The target is a DUF1827 family protein from Lapidilactobacillus: MRLFDVTNNFRDLVHHQLAGTDANLVKVYSLGNVTVLHTKAPTHEEILLKSDHRNIRDDEVNFVVESLTHLNSDQLEVIHGHHLAEVSINLPIAQ

The starting design is an 88-residue minibinder: SKLERAKEFLKKAKEILEKIKKAEKKGKVSPRFLQEYINSVVMLENHVIDLEEAIEEGDEEEIALAEEDIKDRIEIIEKLIKEFEALQ

Predicted structure:
Amino acid sequence: MRLFDVTNNFRDLVHHQLAGTDANLVKVYSLGNVTVLHTKAPTHEEILLKSDHRNIRDDEVNFVVESLTHLNSDQLEVIHGHHLAEVSINLPIAQ
Amino acid sequence: SKLERAKEFLKKAKEILEKIKKAEKKGKVSPRFLQEYINSVVMLENHVIDLEEAIEEGDEEEIALAEEDIKDRIEIIEKLIKEFEALQ
Repeated sequence: MRLFDVTNNFRDLVHHQLAGTDANLVKVYSLGNVTVLHTKAPTHEEILLKSDHRNIRDDEVNFVVESLTHLNSDQLEVIHGHHLAEVSINLPIAQ
Repeated sequence: SKLERAKEFLKKAKEILEKIKKAEKKGKVSPRFLQEYINSVVMLENHVIDLEEAIEEGDEEEIALAEEDIKDRIEIIEKLIKEFEALQ
């Protein structure tokens, strides 16, 4: 499996989705027909995997998490939805 | 082979991309349509790379996945080409 950096191809489309949020686009990747969206906000990072036609496999999530964060996916909460998987990495909030 | 047919289709899709670029400059297609077509061509290029690597490794499961990805992406690009031709 290989991640392809497609950020320049998707930047304008993603910008509209992030408008009005505190999240900034870090990168967009493709993994086969899975689109991977990596964003960063002051309180958390998010990695969103989306597919047009199937649910996201666990090995796809594991590969993406290890590639982008150098963490084990076992250490993170993964939320699976319809054709979608989301990983959030919460950052400490200053007291 | 499915790989050679995909590469042949990709070549044709890139030739049509140049026509779509010219049409966009003339205002005949939207910038959004052009970007959607470019993205699909890039995705197909990536699928061809995945298939080449899977064949070289002899990984039958990855071959099947890449072949399915290619089939699906060609169908998407064919729909985009038909939409473009309808605007001509």

The site consists mostly of target loops. Binder helix 2 lies against the target's Arg2, Phe4, Asn9, Phe10, Gly32 and Asn33, and reaches Ser30 on a strand, while helix 3 meets target Asn33 and Arg57. All structures and binding effects here are computed estimates, and none has been measured. Each round mutates the best binder so far, called the parent sequence.

Round 1 makes Gln35Leu, Asn46Asp and Asp50Pro in helix 2. Gln35 hydrogen-bonds to the backbone of target Asn9, Asn46 rests on target Phe4 and hydrogen-bonds to Ser30, and Asp50 only grazes the site. The binder with these mutations is predicted to underperform the parent sequence. No reliable pose emerges, so any reason is an inference, but a proline may well distort the helix.

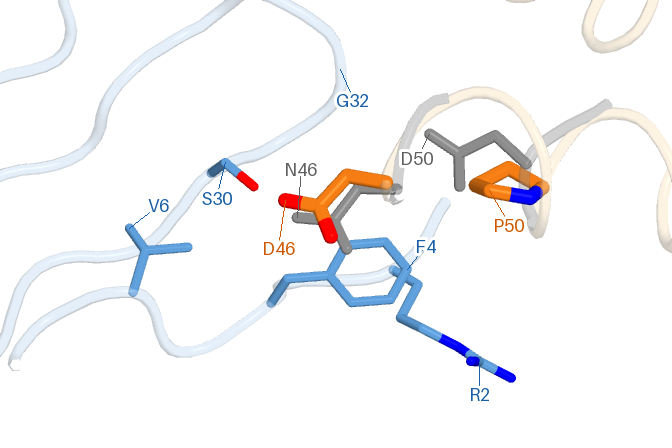
Asn46Asp and Asp50Pro are laid onto the parent pose near target Phe4 and Ser30, with old side chains gray, new ones orange and target residues blue. Each close-up shows one of several predicted models, with close polar atoms joined by dashes; only those that persist from model to model count as bonds in the text.

Round 2 makes Glu62Asp and Asp69Gly in helix 3. Glu62 brushes target Met1, while Asp69 lies against target Asn33 and hydrogen-bonds to it. With these changes, binding is expected to be compromised. The complex is uncertain; glycine may cost both a contact and some helix stability.

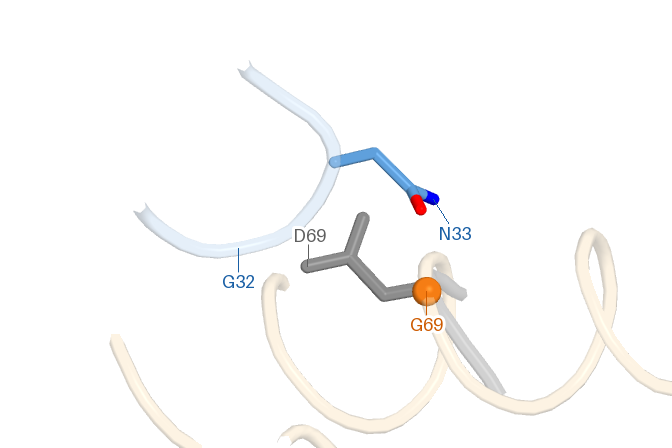
Asp69Gly is laid onto the parent pose beside target Gly32 and Asn33.

Round 3 combines Asp69Arg, Asp72Ser and Arg73Val in helix 3. Asp69 and Arg73 both hydrogen-bond to target Asn33, and Asp72 skims target Asn33 and His53. Compared with the parent sequence, this binder shows a predicted loss of affinity and cannot be placed with confidence. Reversing the charge at position 69 may repel nearby target arginines.

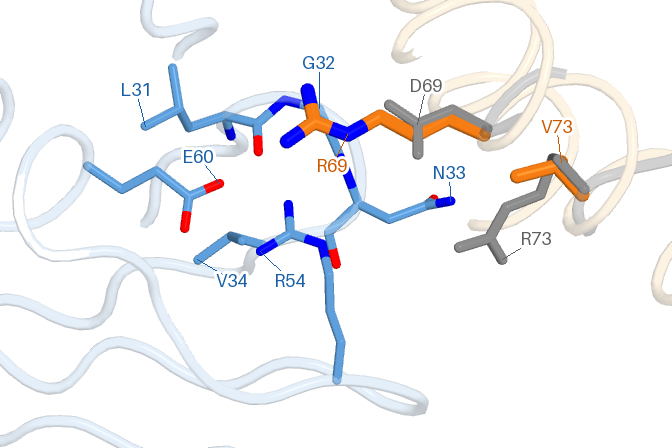
Asp69Arg and Arg73Val are overlaid on the parent pose near target Asn33, Arg54 and Glu60.

Round 4 tries Asn46Gln, Asp69Glu and Arg73Glu, replacing the hydrogen-bond partners of target Ser30 and Asn33. The variant's computed affinity decreases, and its pose is unresolved. The longer side chains at 46 and 69 might overshoot their partners, though the charge reversal at 73 could also matter.

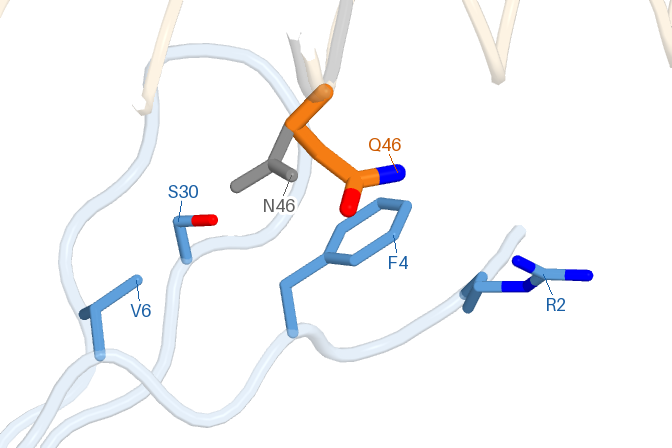
Asn46Gln is shown on the parent pose with target Phe4, Val6 and Ser30.

Round 5 introduces Gln35Val, Glu62Ala and Asp72Leu. Gln35 bonds to the backbone of target Asn9, whereas the two acids make only glancing contact. The prediction is an affinity loss, with no dependable pose. Valine is a poorer helix former, and removing two negative charges may weaken attraction to a site bearing several arginines.

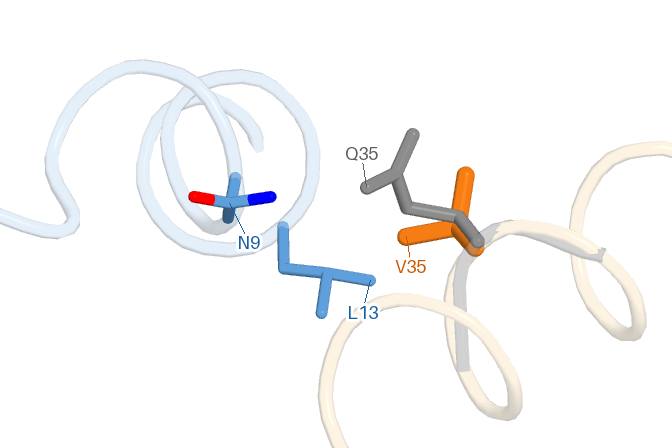
Gln35Val is laid onto the parent pose near target Asn9 and Leu13.

Round 6 makes Ile38Met, Asp69Glu and Asp72Leu. Ile38, in helix 2, grazes target Asn9, Asp69 bonds to target Asn33, and Asp72 is peripheral. The variant's modelled binding falls short of the parent sequence, and its contacts are uncertain. Asp69Glu and Asp72Leu have each appeared in an earlier loss, but neither is tested alone.

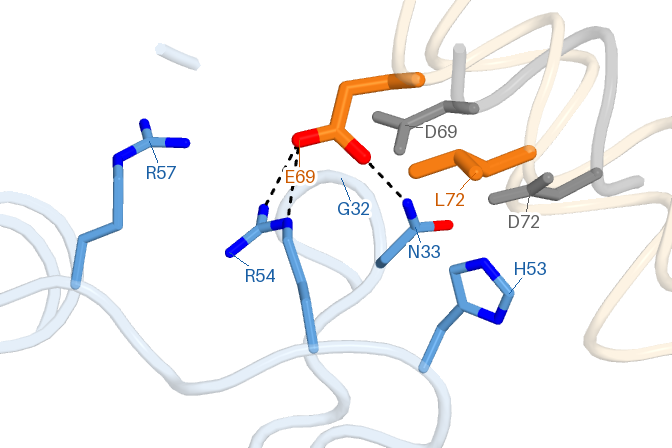
Asp69Glu and Asp72Leu appear with target Asn33, His53, Arg54 and Arg57.

Round 7 pairs Asn46Glu with Ile49Glu in helix 2. Both original residues lie against target Phe4, and Asn46 also bonds to target Ser30. The binder with this pair is predicted to bind less well than the parent sequence. It finds no settled pose, plausibly because carboxylates are costly to strip of water beside an aromatic ring.

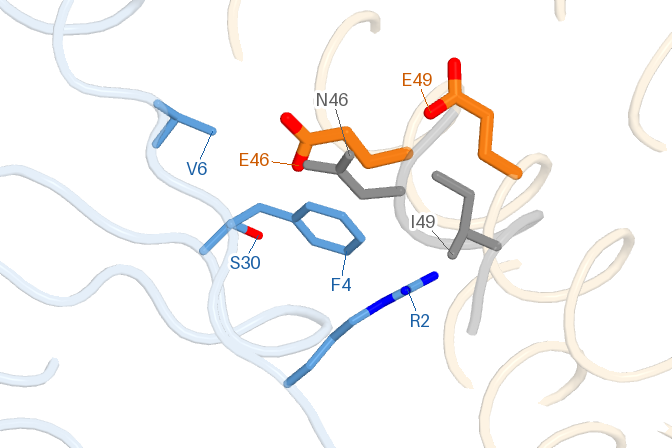
Asn46Glu and Ile49Glu are shown near target Arg2, Phe4 and Ser30.

Round 8 combines Val42Ala, Asp69Ser and Arg73Met. Val42, in helix 2, sits against target Asn9, and the other two bond to target Asn33. These mutations would be expected to impair binding. No trustworthy pose results; trimming contacts on both helices at once may be too much.

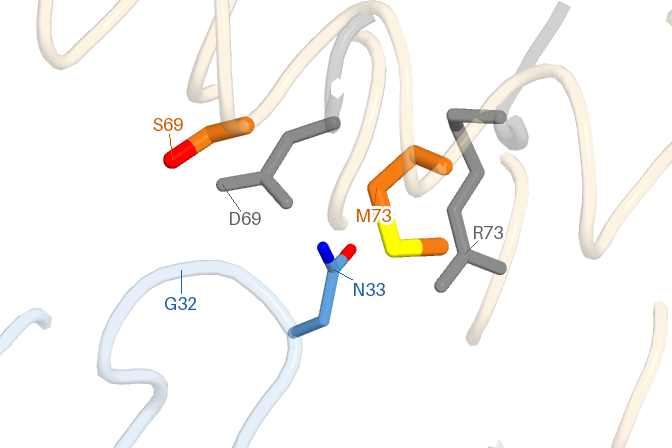
Asp69Ser and Arg73Met appear beside target Gly32 and Asn33.

Round 9 tries Val42Ile, Asn46Ser and Ile49Leu along the helix face that meets target Asn9, Ser30 and Phe4. Relative to the parent sequence, the binder loses predicted affinity, and its placement is unclear. These changes are chemically conservative, so shape and reach may matter here: serine, for example, could be too short to replace Asn46.

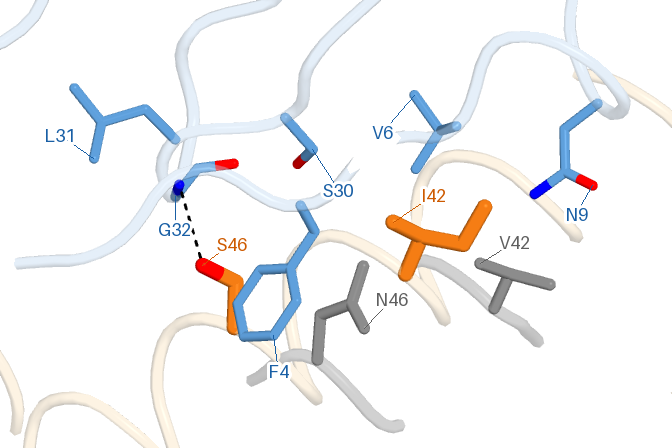
Asn46Ser and Val42Ile are drawn with target Phe4, Val6, Asn9 and Ser30.

Round 10 makes Ser40Lys and Val42Leu in helix 2. Ser40 has no lasting contact with the target, while Val42 touches its Asn9. Computed affinity decreases, and there is no reliable pose to explain why. Leucine may fit poorly, or lysine may disturb the binder itself.

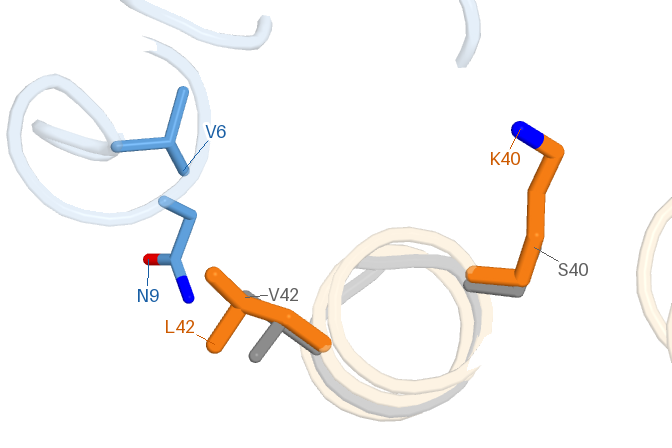
Val42Leu and Ser40Lys are overlaid on the parent pose near target Val6 and Asn9.

Round 11 pairs Met43Lys in helix 2 with Asp69Ser. Both original residues lie against target Asn33, and Asp69 hydrogen-bonds to it. The prediction is roughly equal affinity, so the starting design remains the parent sequence. Lys43 still touches target Asn33 and adds hydrogen bonds to Ser30 and Thr35, perhaps offsetting the withdrawal of Ser69 from the interface. Binder Gln35 shifts from target Asn9 to Leu13 and Gln17, and binder Ile38 meets target Phe10.

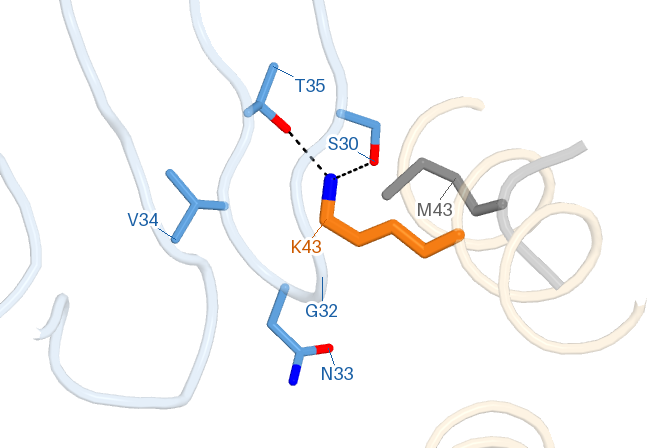
Met43Lys is shown with target Ser30, Asn33 and Thr35.

Round 12 makes Asp50Glu and Leu65Ile. Asp50 skims target Arg2, Phe4 and Gly32, and Leu65, in helix 3, rests on target Arg57. Modelled binding parallels that of the parent sequence, which is retained. Glu50 now lies against target Phe4 and binder Ile76 meets target His53, but Ile65 loses Arg57, so gains and losses may cancel.

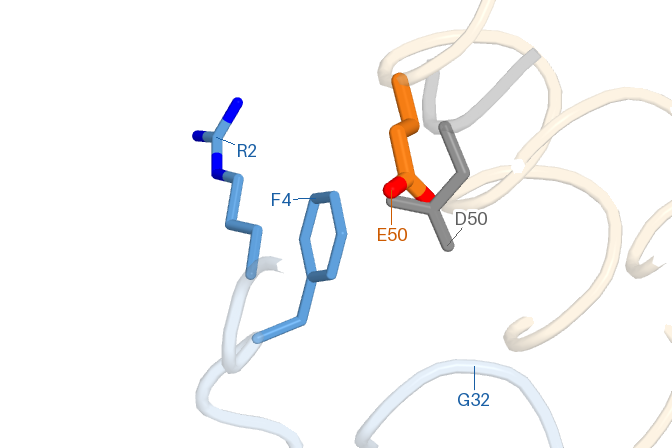
Asp50Glu appears with target Arg2, Phe4 and Gly32.

Round 13 combines Asn39Asp, His47Phe and Ile49Glu in helix 2. Asn39 touches target Asn9 and Phe10 and bonds to the Asn9 backbone. His47 lies over target Gly32 and Asn33, bonding to the latter, and Ile49 meets target Phe4. This binder is predicted to underperform the parent sequence and has no convincing pose. Phenylalanine cannot supply the histidine's hydrogen bond, and glutamate may again be a poor neighbour for Phe4.

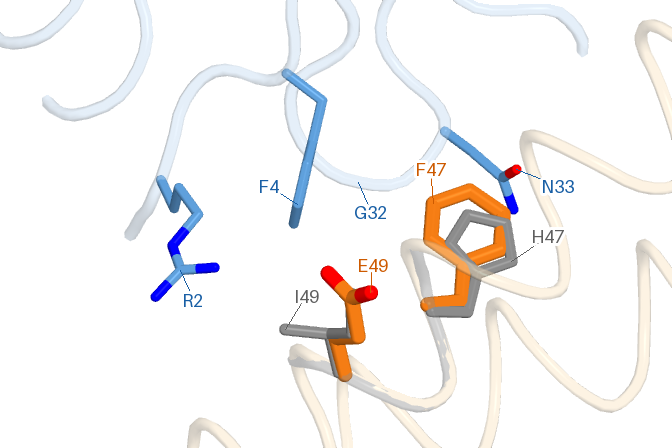
His47Phe and Ile49Glu are laid onto the parent pose near target Phe4, Gly32 and Asn33.

Round 14 combines Asn39Asp, Asp50Val and Leu65Trp. Asn39 engages target Asn9 and Phe10, Asp50 brushes the patch around target Phe4, and Leu65 touches target Arg57. With these mutations, binding is expected to improve, and the variant becomes the parent sequence.

Asp39 hydrogen-bonds to target Asn9 and the Phe10 backbone, Val50 presses on target Phe4, and Trp65 spans target Met1 and Arg57. Binder Arg32 gains a salt bridge to target Asp12 and binder Met43 reaches Phe10, while Gln35 loses its bond to Asn9 and Asp69 leaves Asn33. Better loop anchoring and more nonpolar contact probably help, but no single mutation can take the credit.

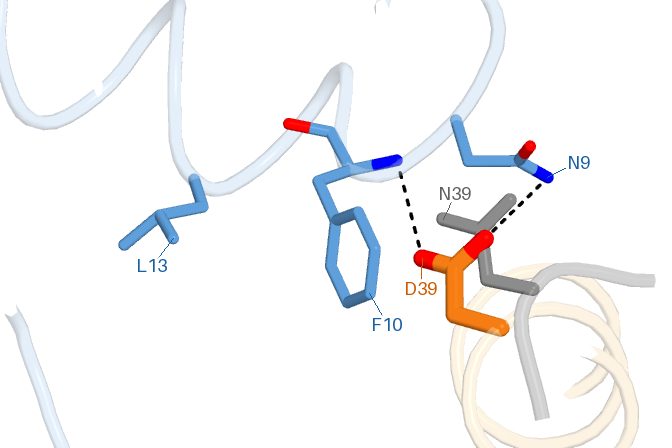
Asn39Asp is drawn with target Asn9, Phe10 and Leu13.

Round 15 makes Ile20Met, Ser40Lys and Arg73Ala. Neither Ile20, in helix 1, nor Ser40 keeps contact with the target, while Arg73 bonds to its Asn33. Against the new parent sequence, the binder shows a large predicted loss of affinity and cannot be reliably placed. Ser40Lys also accompanies the loss in round 10, so an indirect effect on the binder's fold is possible.

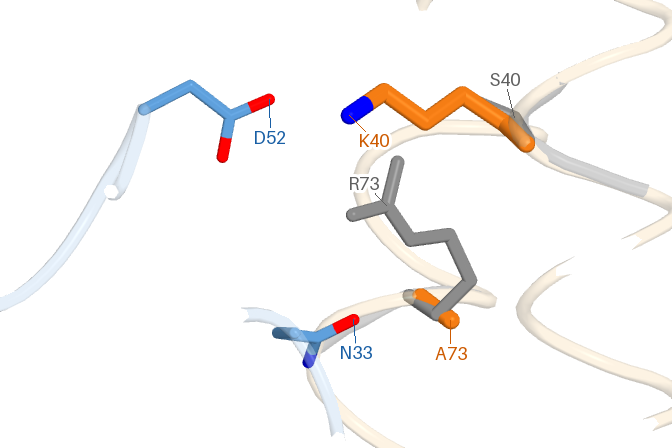
Arg73Ala and Ser40Lys are overlaid on the parent pose with target Asn33 and Asp52.

Round 16 pairs Met43Asp with Asn46Glu. Met43 lies against target Phe10 and Asn33, and Asn46 contacts target Phe4 and Ser30. Computed affinity decreases sharply, leaving no dependable pose. As in round 7, placing acids against aromatic rings is a likely cause.

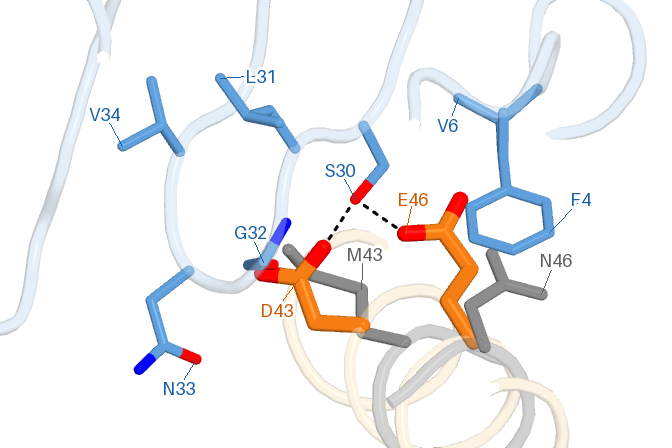
Asn46Glu and Met43Asp appear with target Phe4, Ser30 and Asn33.

Round 17 pairs His47Asn with Arg73Ala. Both original residues hydrogen-bond to target Asn33, and His47 also covers target Gly32. The prediction is a large affinity gain, and both mutations join the parent sequence.

Asn47 keeps the Gly32 contact and the Asn33 bond, while Ala73 only grazes Asn33. Binder Asp69 returns to Asn33, and Trp65 lets go of target Met1. Smaller side chains may relieve crowding around this loop, although the contacts alone do not explain so large a gain. Since Arg73Ala is shared with round 15, that loss probably reflects its companions, or its effect depends on residue 47.

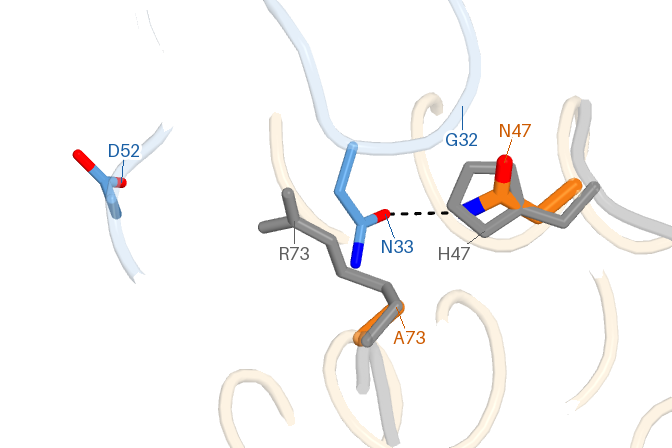
His47Asn and Arg73Ala are shown with target Gly32, Asn33 and Asp52.

Round 18 makes Phe33Leu and Val42Thr in helix 2. Binder Phe33 has no persistent target contact, and Val42 now only brushes target Val6 and Asn9. Modelled binding is about level with the parent sequence, which stays unchanged. Thr42 touches Asn9 and hydrogen-bonds to it, while binder Arg32 loses its packing against target Asp12. The new bond may do little more than replace one to water.

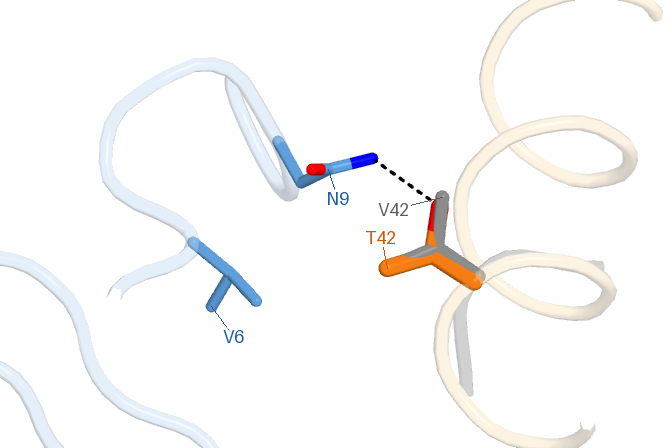
Val42Thr appears beside target Val6 and Asn9.

The best design comes from round 17, carries Asn39Asp, His47Asn, Asp50Val, Leu65Trp and Arg73Ala, and is predicted to bind far better than the start: SKLERAKEFLKKAKEILEKIKKAEKKGKVSPRFLQEYIDSVVMLENNVIVLEEAIEEGDEEEIAWAEEDIKDAIEIIEKLIKEFEALQ

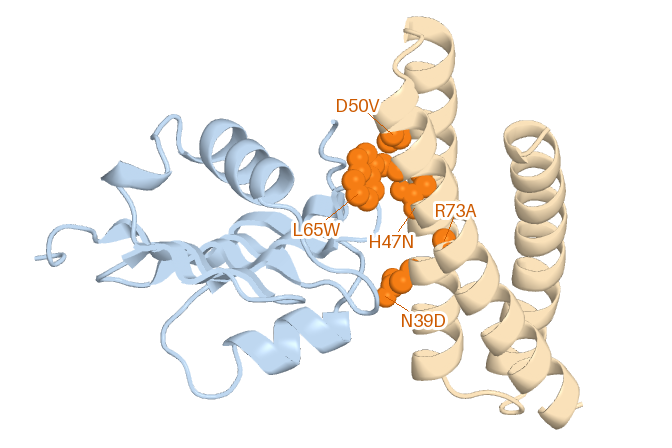
The final complex shows the target in pale blue and the binder in pale orange, with side chains that differ from the start as orange spheres.

The predictions favor a binder whose helix 2 carries most of the interface. Nonpolar side chains cover the target's aromatic rings, with Ile49 and Val50 on Phe4 and Met43 on Phe10. Compact polar residues supply hydrogen bonds: Asp39 to target Asn9 and the Phe10 backbone, Asn46 to target Ser30, and Asn47 to target Asn33. At either end, Arg32 and Glu53 form salt bridges with target Asp12 and Arg2, respectively.

On helix 3, the favored design sets Trp65 against target Arg57 and Ile76 against target His53. Glu62 bonds to the backbone of target Met1, and Asp69 contacts target Asn33 while pairing with Arg54. A small residue at 73 is favored together with Asn47.

The predictions argue against acids at binder positions 43, 46 and 49, any of the tested replacements for Asn46, lysine at 40, and proline or glycine within the contacting helices. Each of these cautions rests on mutations made in combination.